# Tuning a minibinder against nicotinamide-nucleotide adenylyltransferase

The binder covers a surface of loops and helix ends, where arginines and histidines lie beside patches of leucine and proline. This surface belongs to nicotinamide-nucleotide adenylyltransferase from Methanothermobacter thermautotrophicus. All structures and effects on binding described here are computed, not measured.

Target sequence: MRGLLVGRMQPFHRGHLQVIKSILEEVDELIICIGSAQLSHSIRDPFTAGERVMMLTKALSENGIPASRYYIIPVQDIECNALWVGHIKMLTPPFDRVYSGNPLVQRLFSEDGYEVTAPPLFYRDRYSGTEVRRRMLDDGDWRSLLPESVVEVIDEINGVERIKHLAKKEVSELGGIS

Starting binder, 74 residues: SEEMLEELLAILREKGFPEQTVENVRGIVENLRGAPPDEQLYYYILQILDDMGEAEDLDLIEIAEMIIEVLKNQ

Predicted starting complex, target first:
């Protein structure tokens, strides 16, 4: 039994980890697709696909999940919905169940005959990529939202400095502060 | 309520979101009818919206808040 999960993971955070751990209780292997792999160095997509692969790999190892339980596959966007499922299938081993809360993703895989389910809802609480990035910009507590190994990767690449620099450049290009 | 949902979708259209995105937001509301509209659900919605990747972070927060308000009135 092999599942598939798609997420941007900008960055990988504790919410993603909770979802992955829960899915692995009901599948033998999980394909983890890193979406929008071609995007980086913007406020919404600050990290490269390679940086995100490193974050995910280290976080799963830190949490005792053996590499035999998963595949990490960067997937770039394409502009044709009718081809999107085929695009995923070309890049991935065969899978049986798709985990997504995104209605378009659910529709596309369901129309192609896949079993589709929503990822589990968790009561812990402030985990989202939006919140992580906001706290990085505001010098808030972004570290508590992330696995320790992900914090270490971000520190190694000076990721907070990158996001802050991108935010300054973006404001300057939109005509300054009014 | 259905009226509040259509108001939300009209706002998205006014902001220039593609109809595919508007219909995807409708789908989120429909999939989550009956769920408790609490802080946990707010962050679940925000994760879905963040994954869609077509809006500024401030817009995503506003949309998630409006979705929660729609769900509170079901």
């Amino acid at each position: 039994m092999r599942g598939l999960l798609v997420g941007r993971m900008q960055p990988f955070h504790r919410g993603h980890l909770q979802v992955i751990k829960s899915i692995l209780e009901e599948v033998d292997e999980l394909i983890i697709c890193i979406g929008s792999a071609q995007l980086s160095h913007s406020i919404r997509d600050p990290f490269t696909a390679g940086e995100r692969v490193m974050m995910l790999t280290k976080a799963l190892s830190e949490n005792g999940i053996p590499a035999s339980r998963y595949y990490i596959i960067p997937v770039q966007d394409i502009e044709c919905n009718a081809l999107w499922v085929g695009h995923i299938k070309m890049l991935t081993p065969p899978f049986d169940r798709v985990y997504s809360g995104n209605p378009l993703v659910q529709r596309l895989f369901s129309e192609d005959g896949y079993e589709v389910t929503a990822p589990p809802l968790f009561y812990r609480d402030r985990y989202s990529g939006t919140e992580v990035r906001r706290r990085m910009l505001d010098d808030g507590d972004w570290r508590s939202l992330l696995p320790e190994s992900v914090v270490e990767v971000i520190d190694e690449i000076n990721g907070v400095e990158r996001i802050k620099h991108l935010a300054k450049k973006e404001v300057s290009e939109l005509g300054g502060i009014s | 309520s259905e009226e509040m949902l259509e108001e939300l979708l009209a706002i998205l259209r006014e902001k220039g979101f593609p109809e595919q995105t508007v219909e995807n937001v409708r789908g989120i509301v429909e999939n989550l009818r009956g769920a408790p509209p609490d802080e946990q659900l707010y962050y679940y919605i925000l994760q879905i919206l963040d994954d869609m990747g077509e809006a500024e972070d401030l817009d995503l927060i506003e949309i998630a808040e409006m979705i929660i308000e729609v769900l509170k009135n079901q």

The binder's helix 3 supplies most of the interface, flanked by helices 2 and 4. Each mutant is built on and compared with the baseline, the best design so far.

## Helix 3 and its flanking helices

Q20E with Q40E is predicted to be harmless, and the baseline stays. On helix 2, E20 keeps the glutamine's hydrogen bond to target N81 and its contact with L104. On helix 3, position 40 moves from the target's F122 and Y123 to Y123 and R124, adding a salt bridge to R126. The loss of binder Y44's hydrogen bond to the target's P119 backbone may offset this.

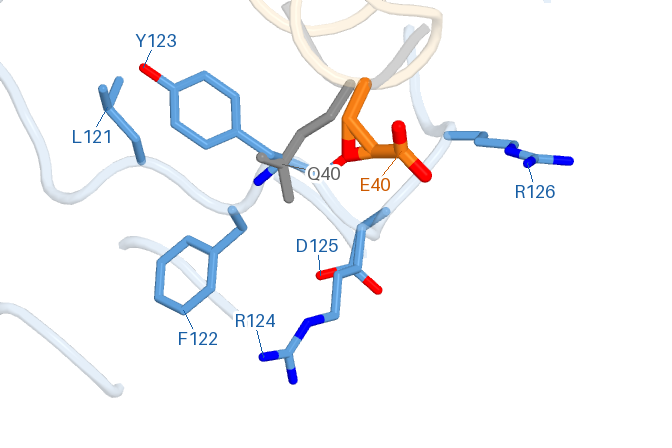
Q40E beside target residues L121 to R126, with the old side chain gray, the new one orange and the target's residues blue. Dashes in these pictures mark polar contacts in a single prediction; the discussion ignores those that don't recur across predictions.

Pairing Q40E with Y43F leaves computed binding level, so neither is kept. Here E40 hydrogen bonds to the target backbone at F122 and Y123. Without its hydroxyl, binder residue 43 still lies against target R126 but leaves D125. Meanwhile, helix 2 loses hydrogen bonds to target N81 and N102.

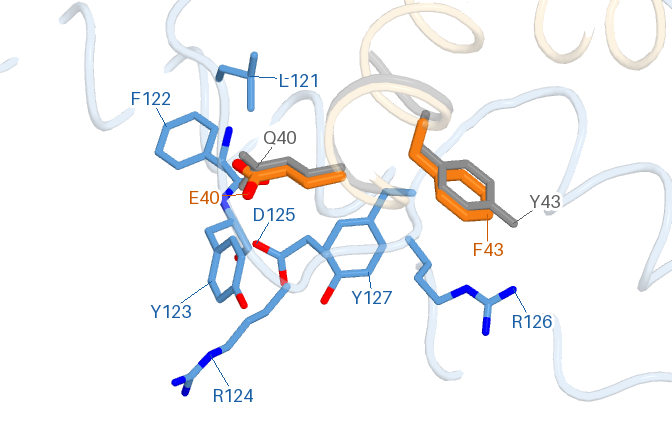
Q40E and Y43F along target residues L121 to Y127.

Y43F with I61Y ranks slightly higher and becomes the baseline. F43 again keeps only target R126. On helix 4, I61 touched just the target's T130, whereas the longer tyrosine also reaches R134 and hydrogen bonds to E131. That reach is a plausible benefit, though the two replacements are not separated.

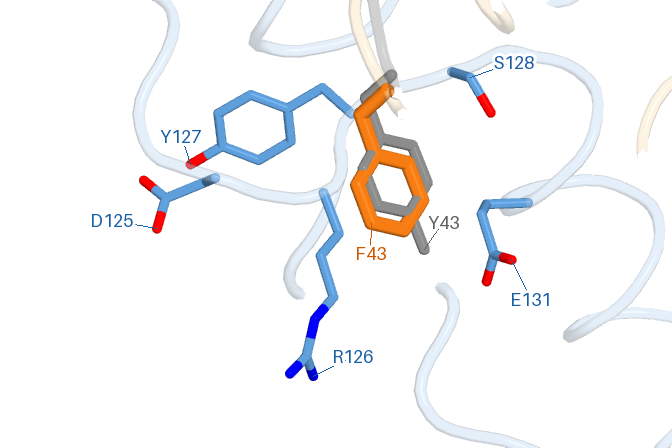
Y43F near target D125, R126 and Y127.

Computed binding goes down with N24S and Y61I, which are dropped. On helix 2, the shorter serine loses the asparagine's hydrogen bond to the target's L104 backbone. Isoleucine at 61 keeps target T130 but gives up E131 and R134. Either loss could contribute.

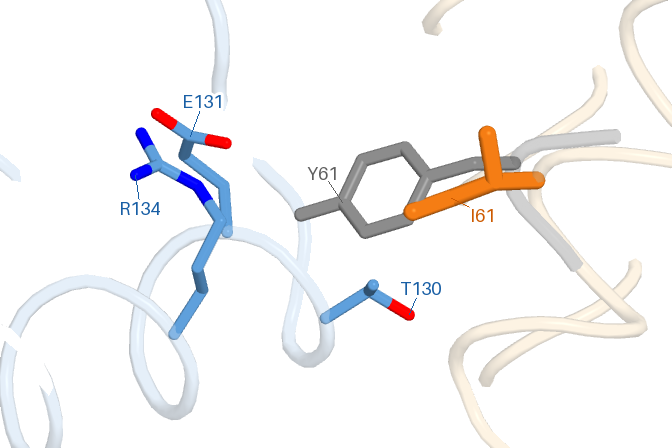
Y61I beside target T130, E131 and R134.

## The middle of helix 3 and its surroundings

The mutant carrying Q20N, Y44W, I48Q and D51W ranks far lower and is discarded. Binder D51 hydrogen bonded to the target's R8 backbone; the bulky tryptophan instead lies among L5, H16, V19, P119 and L121, and the binder shifts. N20 loses the hydrogen bond to target N81, W44 loses that to P119, and Q48 leaves G101. The larger rings probably do not fit the original arrangement.

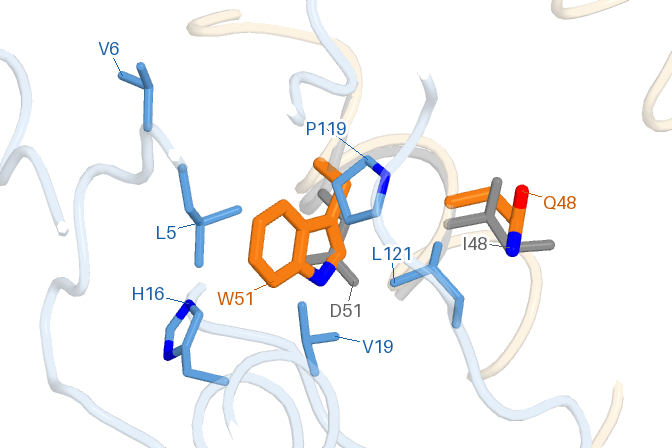
D51W and I48Q near target L5, H16, V19 and L121, with the old binder overlaid on the new pose.

Together, I28M, F43E, G53Q and Y61T come out far behind in the prediction, and the baseline holds. Previously I28 rested on target P103, F43 on R126 and Y61 on T130 and R134, while the binder's loop residue G53 grazed R8 and R44. The mutant cannot be placed reliably, so its contacts offer no explanation. Losing aromatic surfaces and a flexible glycine could both be costly.

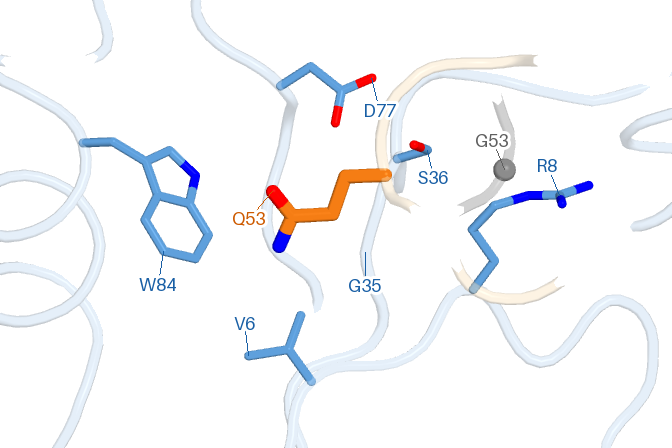
G53Q near target R8, S36 and W84, with the old binder overlaid on the new pose.

Y44V with D57E is predicted to be harmful and is not kept. Valine touches target L121 and Y123 but has no hydroxyl to bond to the P119 backbone. On helix 4, E57 retains the aspartate's salt bridge to target R133 but loses contact with T130. Side-chain length may matter at both sites.

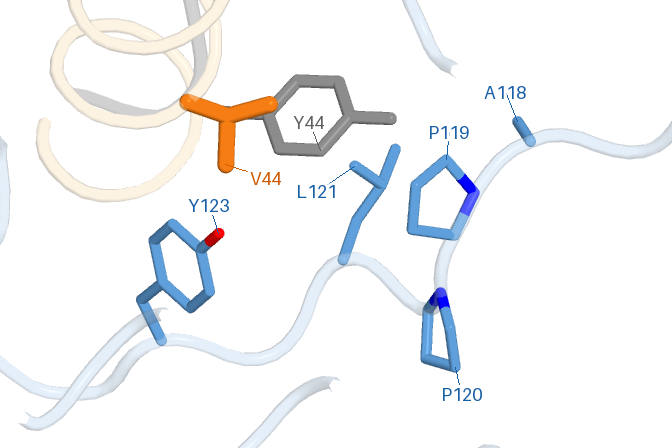
Y44V beside target P119, L121 and Y123.

Alone, Q40E makes no appreciable difference to computed binding, so glutamine stays. The glutamate forms a salt bridge with target R124, giving up contact with F122 and Y123, including a backbone hydrogen bond. Binder Y44 also loses its bond to target P119. Position 40 seems to trade partners along this loop without net gain.

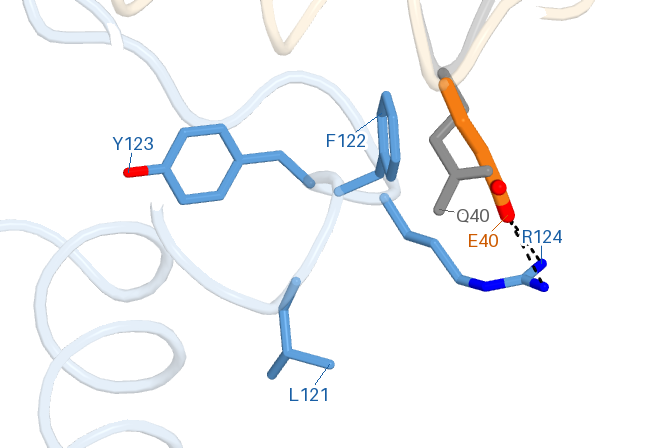
Q40E beside target residues L121 to R124.

## Helix 2 and neighboring positions

With Q20N, N24F, A35V and F43Y, computed binding goes down sharply, and all are dropped. In the baseline, Q20 and N24 hydrogen bond to target N81 and the L104 backbone, F43 leans on target R126, and A35 has no lasting partner. Phenylalanine cannot reproduce an amide's hydrogen bonds, but the modelled placement is too uncertain to identify a cause.

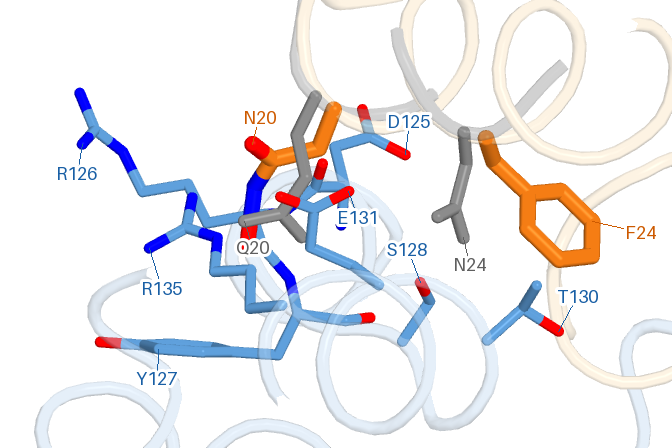
Q20N and N24F near target R126, Y127 and T130, with the old binder overlaid on the new pose.

N24Q plus L46T ranks far lower, leaving the baseline in place. The longer amide bonds to target N102 instead of the L104 backbone. On helix 3, leucine rested against target S128, while threonine finds no consistent contact, and binder F43 also leaves target R126. Threonine branches close to the backbone and suits helices less well, which may add to the cost.

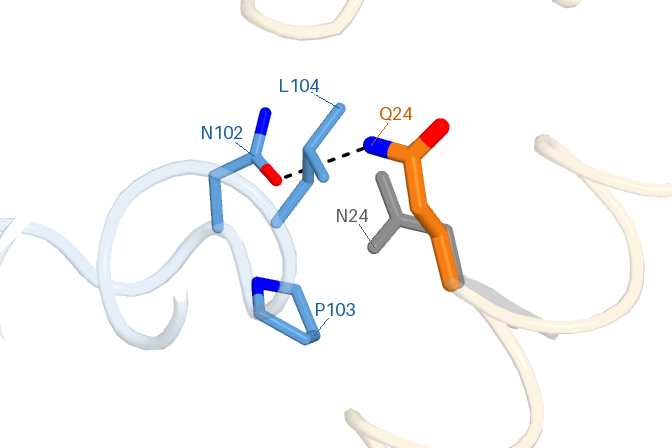
N24Q beside target N102, P103 and L104.

## The target's histidines and the interface rim

Q47E is predicted to be helpful and joins the baseline. The glutamine on helix 3 only brushed the target's H13, G15, Y127 and S128. Glutamate hydrogen bonds to H13, H16 and the G129 backbone. It is nearly the same size, but both of its terminal oxygens accept hydrogen bonds, which probably suits this cluster of donors.

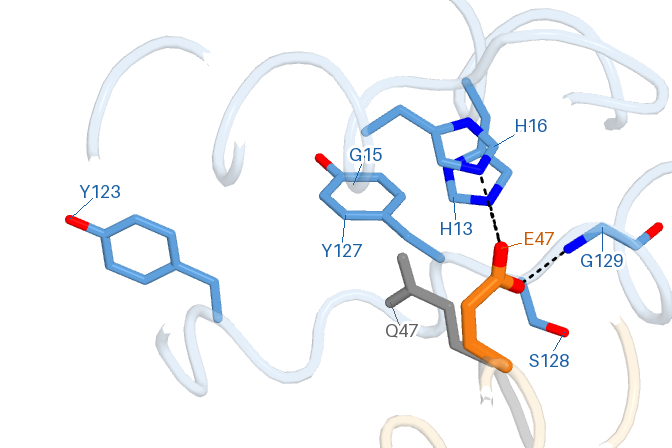
Q47E among target H13, H16 and G129.

E56Y ranks about the same and is not adopted. This binder loop glutamate only skimmed target R44, and tyrosine settles on no partner, so the ring appears to add nothing.

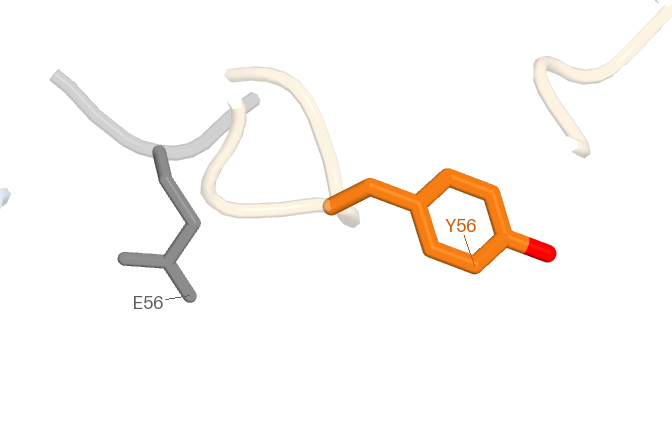
E56Y, with the old binder overlaid on the new pose and no target residue close enough to draw.

The combination of Q20E, T21F, A35E and E56D comes out slightly ahead in the prediction and is carried forward. E20 preserves the contacts with target N81 and L104, and position 21 has no stable contact before or after. In the binder's loops, E35 newly touches target L121, and the shorter D56 turns a glancing contact with target R44 into a salt bridge. These loop contacts could explain the gain, but neither is isolated.

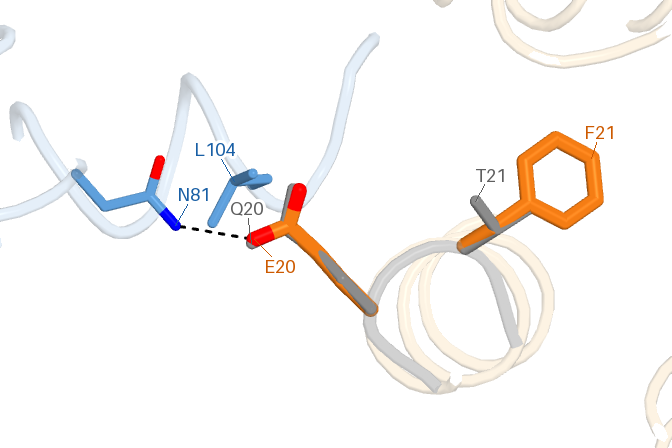
Q20E and T21F with target N81 and L104.

Taken together, N24S, E47Q, D56E and L60K are predicted to be harmless, and the baseline is unchanged. S24 loses hydrogen bonds to target N102 and L104, while Q47 exchanges the histidines and G129 for the target's Y127 backbone. E56 keeps the salt bridge to target R44 but approaches the like-charged E170. Position 60, formerly grazing target T130, now puts a positive charge near R133. Binder D50 gains backbone hydrogen bonds at target G129 and T130 while losing its links to R8. The contacts do not readily explain the level outcome, which suggests that N24 and E47 are not indispensable in every setting.

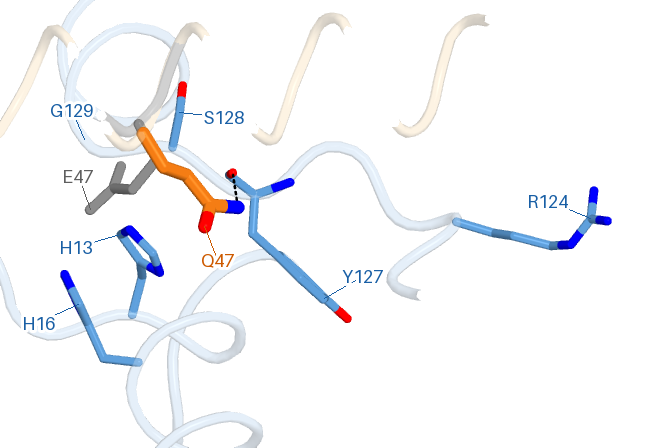
E47Q among target H13, H16, Y127 and S128.

Computed binding holds steady with L60A, so leucine remains. Both side chains merely graze target T130, suggesting that bulk at this helix 4 position contributes little.

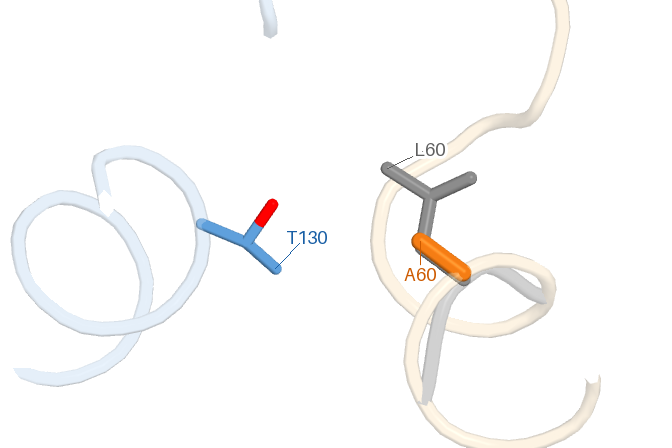
L60A beside target T130.

## The whole interface

The best design carries Q20E, T21F, A35E, Y43F, Q47E, E56D and I61Y. It ranks far higher than the start in the prediction, and its interface is modelled with confidence.

Final binder: SEEMLEELLAILREKGFPEEFVENVRGIVENLRGEPPDEQLYFYILEILDDMGEADDLDLYEIAEMIIEVLKNQ

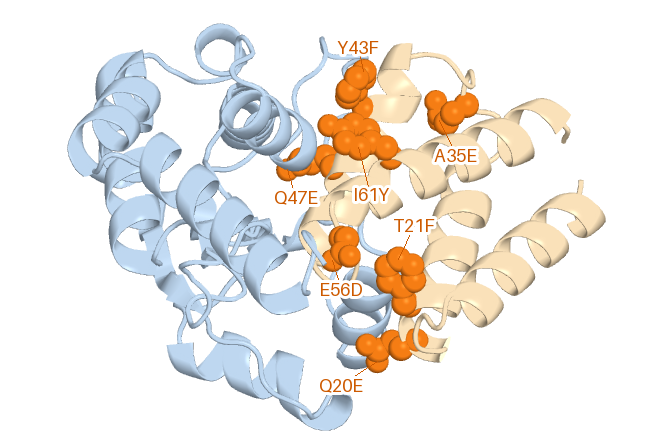
The final complex, with the target pale blue, the binder pale orange and side chains that differ from the start as orange spheres.

The predictions favor acidic binder residues facing the target's histidines and arginines. Glutamate at 47, against H13 and H16, is the only replacement predicted to help on its own. Aspartates at 50, 56 and 57 pair with target R8, R44 and R133, and D51 bonds to the R8 backbone, though their individual worth is untested.

Around this center, the favored binder has an aromatic ring at 43 against target R126, tyrosine at 44 reaching the P119 backbone, leucine at 46 on S128, and tyrosine at 61 reaching E131 and R134. On helix 2, glutamine or glutamate at 20 and a small polar residue at 24 suit the target's N81 and N102 to L104. Binder positions 40, 56 and 60 tolerate the replacements tried.

The predictions argue against bulky residues at 24, 51 and 53, against replacing Y44, and against polar substitutes for L46 or I48. Each of these warnings rests on mutants with several replacements, so none singles out one position as the cause.